Editing a nanobody against the bacterial DNA polymerase beta subunit

The starting design is a nanobody modelled against a bacterial DNA polymerase beta subunit, with all three CDR loops touching the target. All structures and binding effects here are computed predictions, not measurements.

Target sequence: MPARIQPDKQRLNDFCRRYHIRRLAVSGSIVRGDFRPESDVDVLIEFDPDHRPGMVGLQEIEEGLSGFYDGHRIDLLNPKYLNPRLRDRLLRDAEVVFAER

Starting nanobody: QVQLQESGGGLVQAGGSLRLTCALSERNLFMKALGWFRQPPGKEREFVASLRLRDGSTHYTDSVKGRFTISRDNAENTLYLQMNSLKTEDTAVYYCAANFTRSVTREEFYDYWGQGTQVTVSS

This is the structural model for those sequences.
Amino acid sequence: MPARIQPDKQRLNDFCRRYHIRRLAVSGSIVRGDFRPESDVDVLIEFDPDHRPGMVGLQEIEEGLSGFYDGHRIDLLNPKYLNPRLRDRLLRDAEVVFAER
Amino acid sequence: QVQLQESGGGLVQAGGSLRLTCALSERNLFMKALGWFRQPPGKEREFVASLRLRDGSTHYTDSVKGRFTISRDNAENTLYLQMNSLKTEDTAVYYCAANFTRSVTREEFYDYWGQGTQVTVSS
Repeated sequence: MPARIQPDKQRLNDFCRRYHIRRLAVSGSIVRGDFRPESDVDVLIEFDPDHRPGMVGLQEIEEGLSGFYDGHRIDLLNPKYLNPRLRDRLLRDAEVVFAER
Repeated sequence: QVQLQESGGGLVQAGGSLRLTCALSERNLFMKALGWFRQPPGKEREFVASLRLRDGSTHYTDSVKGRFTISRDNAENTLYLQMNSLKTEDTAVYYCAANFTRSVTREEFYDYWGQGTQVTVSS
């Protein structure tokens, strides 16, 4: 199994707190080990209650996370908008990389 | 909650044209794609067309390629399906739907649906 991209934990934590992110998980090929140079990184993102990011905020988050994952394009998924069956499947297979305590 | 409402259906002669409209209740920054599906009488609902919001790319089922065009108006938060050269087999209830994941053709990845609009193509 090839090595997976593992961002600096402290820098990622600081980033998530700055952008009001409560929980961040990665899924898809990056977790399964069939990740390729052209692959997008699928990111399940949950924000603090009552936080509603705008377009600029989401762009900054995508760009910042791309920097943590070797410049790969980030595909942000918000579990809030997914049907329960799909949400549960995606979260079950995802690796949590940040969670607020 | 994203709510979707179709309009523009009706009765049309074979060879004619219709334009379907789908009004979305709000802009959602996590929405990835919009699509059209149809349910012919007595058959399962099937994929017709989709539009990916990130880059505007489109995908069509083979039976409608060259005859149908999916498009949207960003300012009006509206999705369209232009249907030309209609055939009797295009008769169906047409649904618009919104997708919050990367897969754009499969019904199971569409989370929000309209009520449907009837299109009837007479010979």

Numbering runs sequentially along each chain, without an antibody scheme. In CDR1, Phe30 sits among target Ile45, Phe47, Leu58, Asn78 and Tyr81. Binder Asn28, Phe100 and Tyr112 also lean on that tyrosine. Binder Lys32, Arg54 and Arg102 form salt bridges with target Asp75, Asp40 and Asp42, respectively. Each mutant is made from the best design so far, called the baseline.

The first mutant is Leu29Pro, in CDR1. Against the target, it is predicted to perform about on par with the baseline. Leucine rests on target Gly54, Met55 and Leu58. Proline keeps the latter two, and binder Tyr112 gains a hydrogen bond to the target Tyr81 backbone. The changes may balance out, and Leu29 stays.

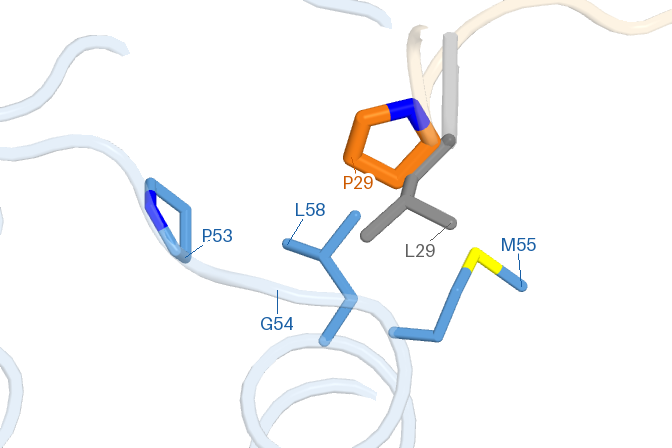
Leu29Pro beside target Pro53, Gly54, Met55 and Leu58, with the old side chain gray, the new one orange and the target blue. Dashes in these pictures mark polar contacts in a single prediction; a bond that most other predictions lack is treated as absent in the text.

Versus the baseline, Arg27Thr/Phe109Arg is expected to be a far weaker binder. Arg27 in CDR1 only grazes target Met55, while Phe109 in CDR3 lies against target Leu86. The mutant cannot be placed reliably and is dropped. Putting a charge against leucine is a plausible cost, but neither edit is tested alone.

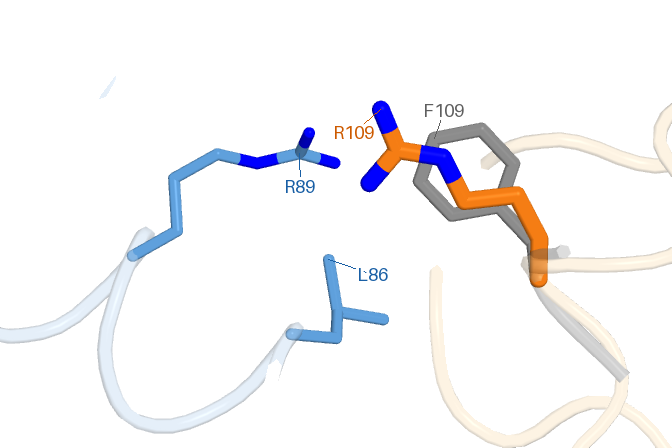
Phe109Arg laid onto the earlier design's pose, near target Leu86 and Arg89.

Next to the baseline, the CDR3 mutant Phe100Met is predicted to bind worse. Both side chains touch target Tyr81, so no partner is lost. A flat, rigid ring may suit the tyrosine better than a flexible chain does. Phe100 stays.

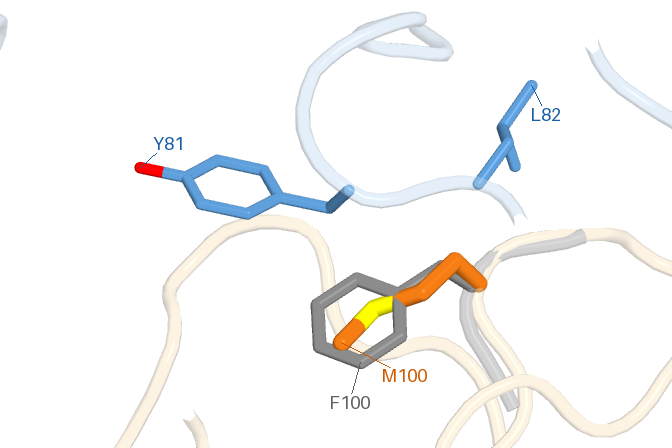
Phe100Met beside target Tyr81 and Leu82.

Arg102Phe, also in CDR3, is computed to perform worse than the baseline. Phenylalanine spreads over target Asp42, Asp75 and Leu77 but gives up the salt bridge to Asp42. Extra packing apparently does not repay removing a positive charge from this acidic patch, and the edit is dropped.

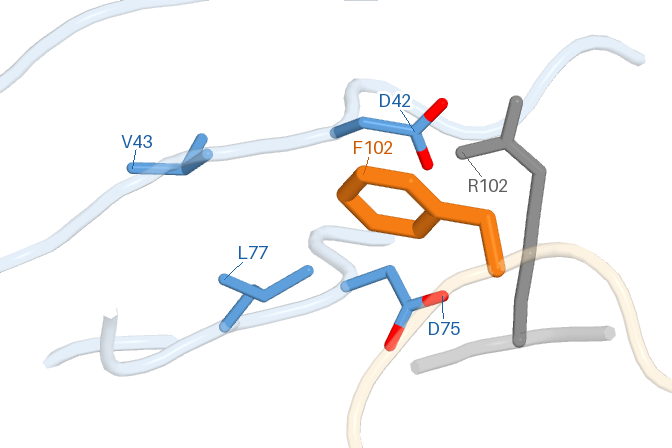
Arg102Phe with target Asp42, Val43, Asp75 and Leu77.

Lys32Tyr/Arg54Asp is predicted to be a much weaker binder than the baseline. Lys32 in CDR1 pairs with target Asp75 and hydrogen-bonds to the target Leu76 backbone, while Arg54 in CDR2 pairs with target Asp40. The mutant finds no dependable pose and is discarded. Removing both positive charges and adding an acid probably mismatches this surface, though the two edits cannot be separated.

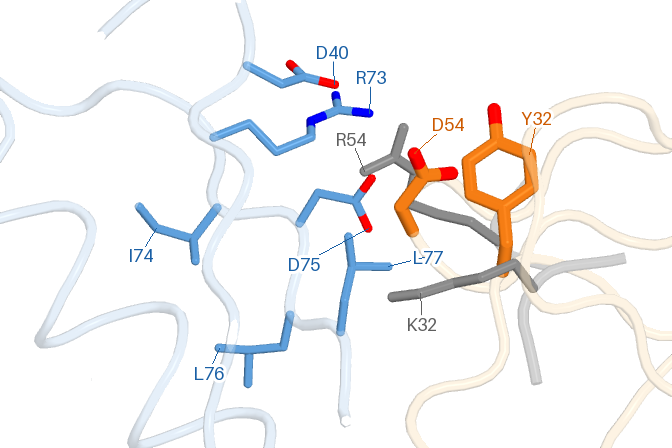
Lys32Tyr/Arg54Asp near target Asp40, Arg73, Asp75 and Leu76.

Next to the baseline, Asp111Ser in CDR3 is modelled to bind far better. Aspartate touches target Leu82 and hydrogen-bonds to both the backbone and side chain of target Asn83. Serine keeps the backbone bond and fits against both residues. Elsewhere, binder Lys32 reaches target Leu77, and binder Arg102 adds salt bridges to target Asp40 and Asp75. A small neutral group is likely cheaper to shield from water than a carboxylate, and may let the loop settle more favorably. This mutant becomes the baseline.

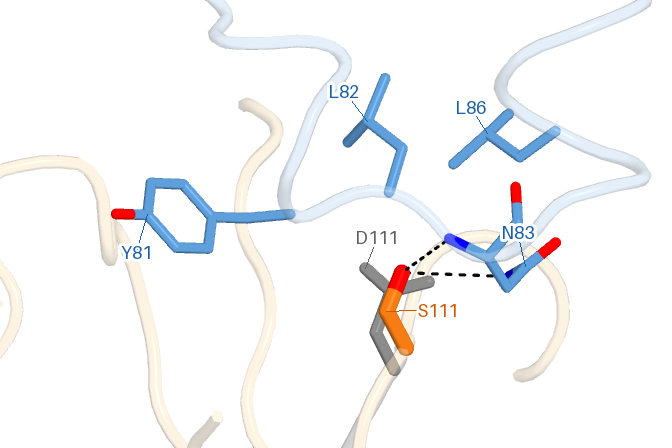
Asp111Ser beside target Tyr81, Leu82, Asn83 and Leu86.

Against the target, Thr101Ser is predicted to perform worse than the baseline. Either CDR3 side chain only brushes target Leu77, Leu82 and Leu86. However, binder Arg102 loses its bridges to target Asp40 and Asp75, and binder Ser111 exchanges contact with target Leu82 for a bond to the Tyr81 backbone. Threonine's branch may help hold the loop's shape. Thr101 stays.

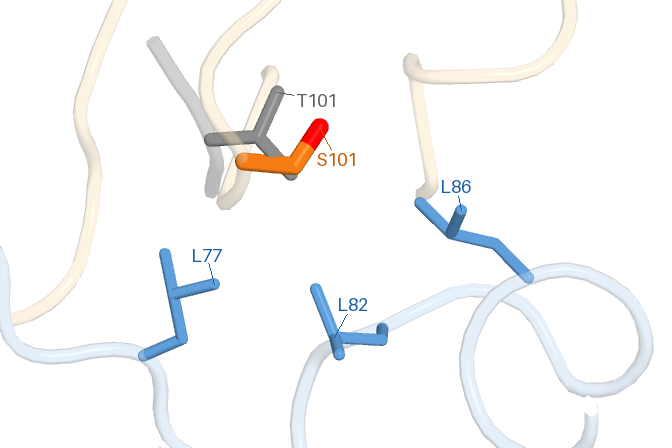
Thr101Ser near target Leu77, Leu82 and Leu86.

Versus the baseline, Phe30Trp is expected to be the stronger binder. In the baseline, phenylalanine contacts target Phe47, Leu58, Asn78 and Tyr81. Tryptophan keeps these and reaches the target strand residues Ile45, Leu76 and Leu77, suggesting that the larger ring fills this mostly hydrophobic pocket better. Charge pairs also shift: binder Arg54 gains target Glu62, while binder Arg102 loses target Asp42. Trp30 joins the baseline.

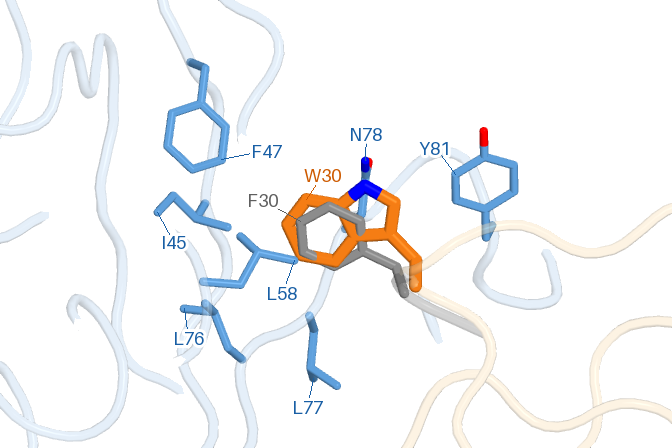
Phe30Trp among target Ile45, Phe47, Leu58, Leu76, Leu77, Asn78 and Tyr81.

Trp30Gly is predicted to bind far worse than the baseline. Glycine removes the whole side chain from the pocket, and no reliable pose remains. This single edit supports reading the ring as an anchor, although added backbone flexibility may also matter. Trp30 stays.

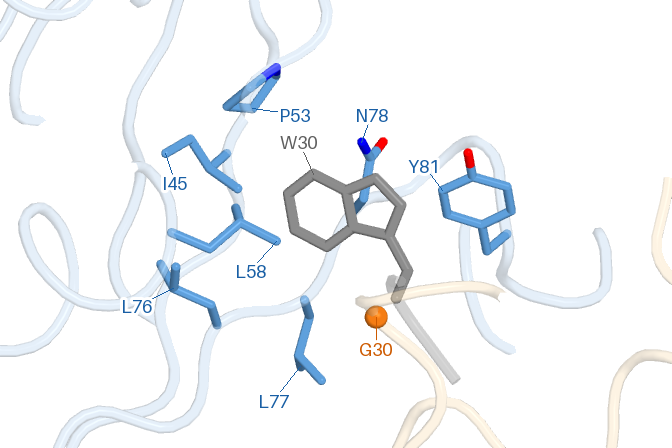
Trp30Gly with target Ile45, Leu58, Leu76 and Tyr81.

Trp30Arg/Arg102Asp is computed to perform far worse than the baseline. The edits replace the pocket ring with a charged chain and reverse the charge that pairs with target Asp40. Either could be damaging, but the mutant's placement is too uncertain to read its contacts. Neither is kept.

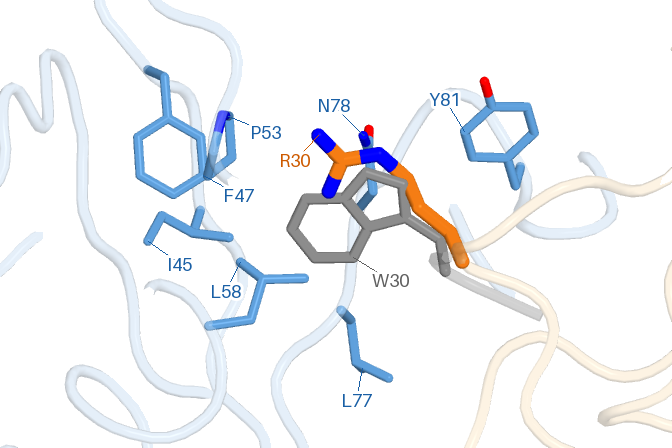
Trp30Arg laid onto the earlier design's pose, among target Ile45, Phe47, Leu58 and Tyr81.

Versus the baseline, Trp30Ser/Ser111His is predicted to be much the weaker binder. Serine is too small to replace tryptophan's packing, and histidine may crowd the spot where Ser111 bonds to the backbone of target Tyr81 and Asn83. No trustworthy pose emerges, and the mutant is dropped. Losing the ring could suffice, so histidine's own effect is unknown.

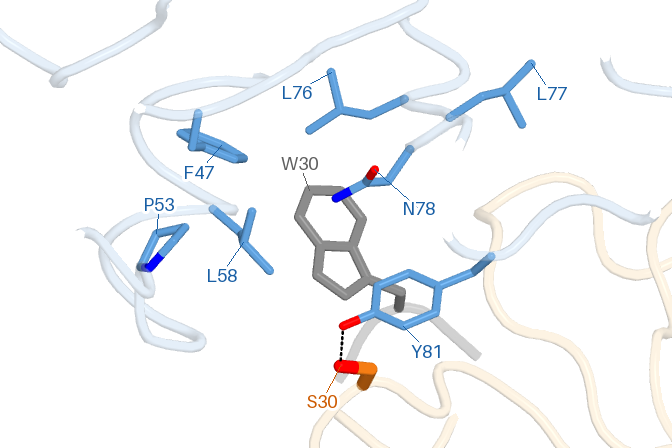
Trp30Ser with target Phe47, Leu58, Leu76 and Tyr81.

Next to the baseline, Arg102Leu/Ser103Arg is modelled to bind better. Arg102 pairs with target Asp40 but also lies close to the positive target Arg73. Leucine gives up both charge interactions while still resting on target Arg73 and Asp75, and its backbone keeps the hydrogen bond to Asp75. Ser103 has no stable partner, whereas Arg103 bridges to target Asp42. Binder Arg52 now sits near target Arg73, a possible cost. Unlike Arg102Phe, this pair keeps a positive charge on this part of CDR3, perhaps better placed, though neither edit can be credited alone. Both enter the baseline.

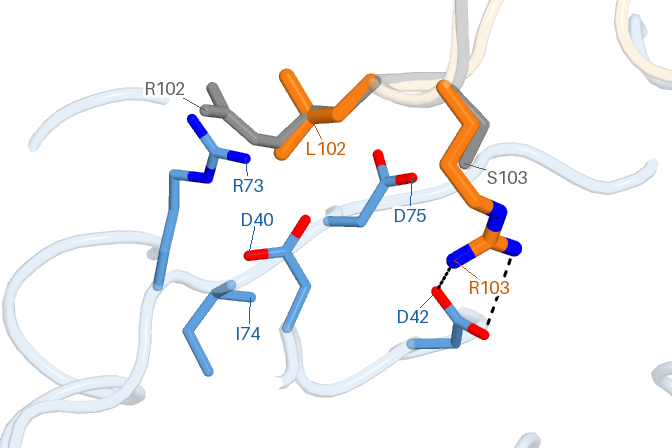
Arg102Leu/Ser103Arg near target Asp40, Asp42, Arg73 and Asp75.

Against the target, Asn28Gln in CDR1 is predicted to perform about level with the baseline. Both amides touch and hydrogen-bond to target Tyr81, so the extra length seems to add nothing. Asn28 stays.

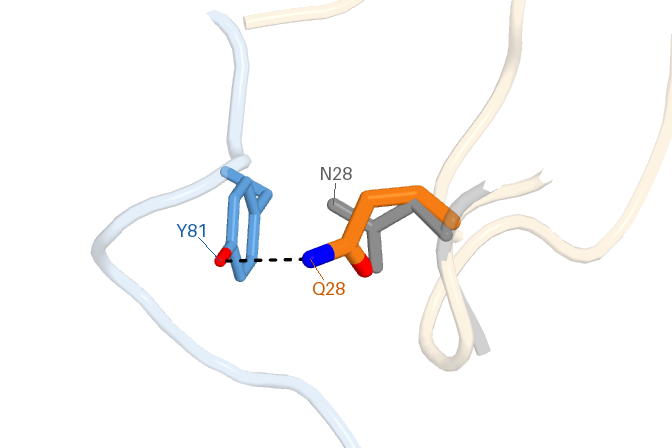
Asn28Gln beside target Tyr81.

Asn28Pro is expected to be about as good a binder as the baseline. Proline stays against target Tyr81 without the hydrogen bond, suggesting that this bond contributes little. The baseline is unchanged.

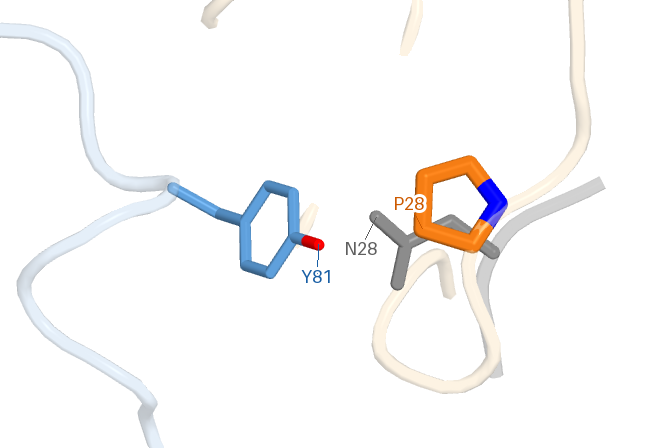
Asn28Pro beside target Tyr81.

Next to the baseline, Tyr110Ile in CDR3 is predicted to bind worse. Either residue bonds to target Asn83 through its own backbone, and binder Arg103 even gains a salt bridge to target Asp75. The contacts do not explain the loss. Tyr110 stays.

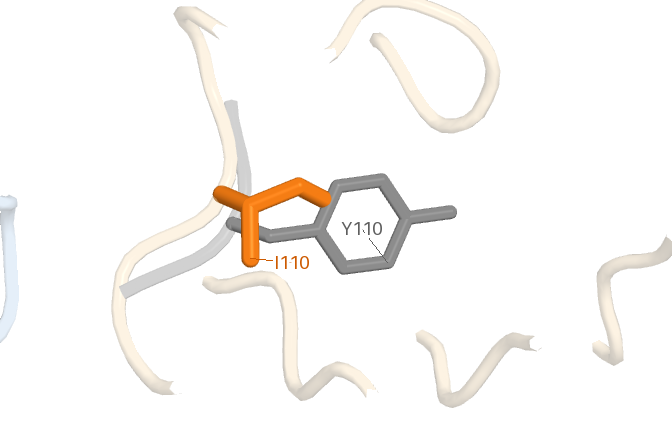
Tyr110Ile, with no target residue close enough to draw.

Asn28Ile is computed to perform about on par with the baseline. Isoleucine, like proline, loses the hydrogen bond but still touches target Tyr81, so simple contact appears sufficient here. The edit is not carried forward.

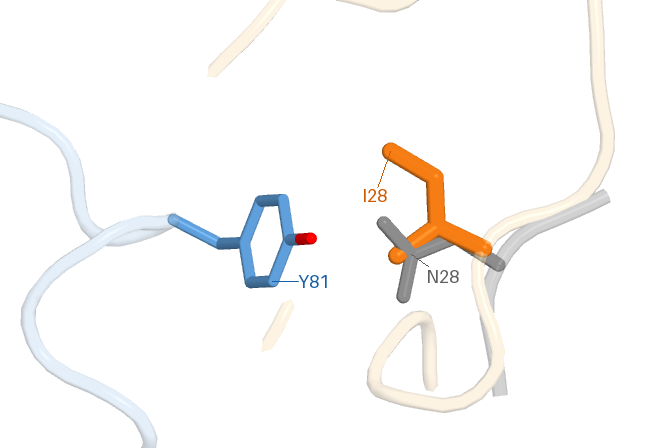
Asn28Ile beside target Tyr81.

The best design overall is Phe30Trp/Arg102Leu/Ser103Arg/Asp111Ser. It is predicted to bind far better than the start, with a confidently modelled interface.

Final nanobody: QVQLQESGGGLVQAGGSLRLTCALSERNLWMKALGWFRQPPGKEREFVASLRLRDGSTHYTDSVKGRFTISRDNAENTLYLQMNSLKTEDTAVYYCAANFTLRVTREEFYSYWGQGTQVTVSS

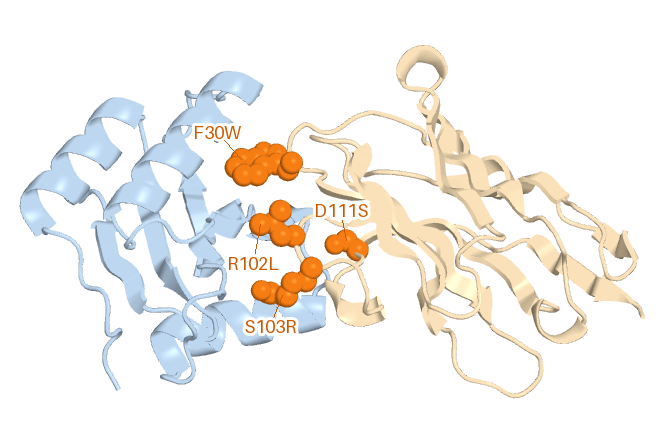
The final complex, with the target pale blue, the binder pale orange and the side chains that differ from the start as orange spheres.

For this target, the predictions favor a large aromatic at binder position 30, with tryptophan best among those tried, in the pocket around target Ile45, Phe47 and Leu58. They favor small, neutral serine over aspartate at binder position 111, against the backbone of target Tyr81 and Asn83. The target's acids appear to want positive partners: binder Lys32 meets Asp75, binder Arg54 meets Glu62, and binder Arg103, alongside leucine at 102, meets Asp42.

Elsewhere on the binder, the predictions support keeping Phe100, Thr101 and Tyr110, and less certainly the hydrophobic Phe109. Position 28 accepts varied side chains, and 29 tolerates proline. The changes to avoid are shrinking the anchor at 30 and, judging mostly from paired edits, putting charges against hydrophobic surfaces or stripping positive charge from the loops that face the target's aspartates.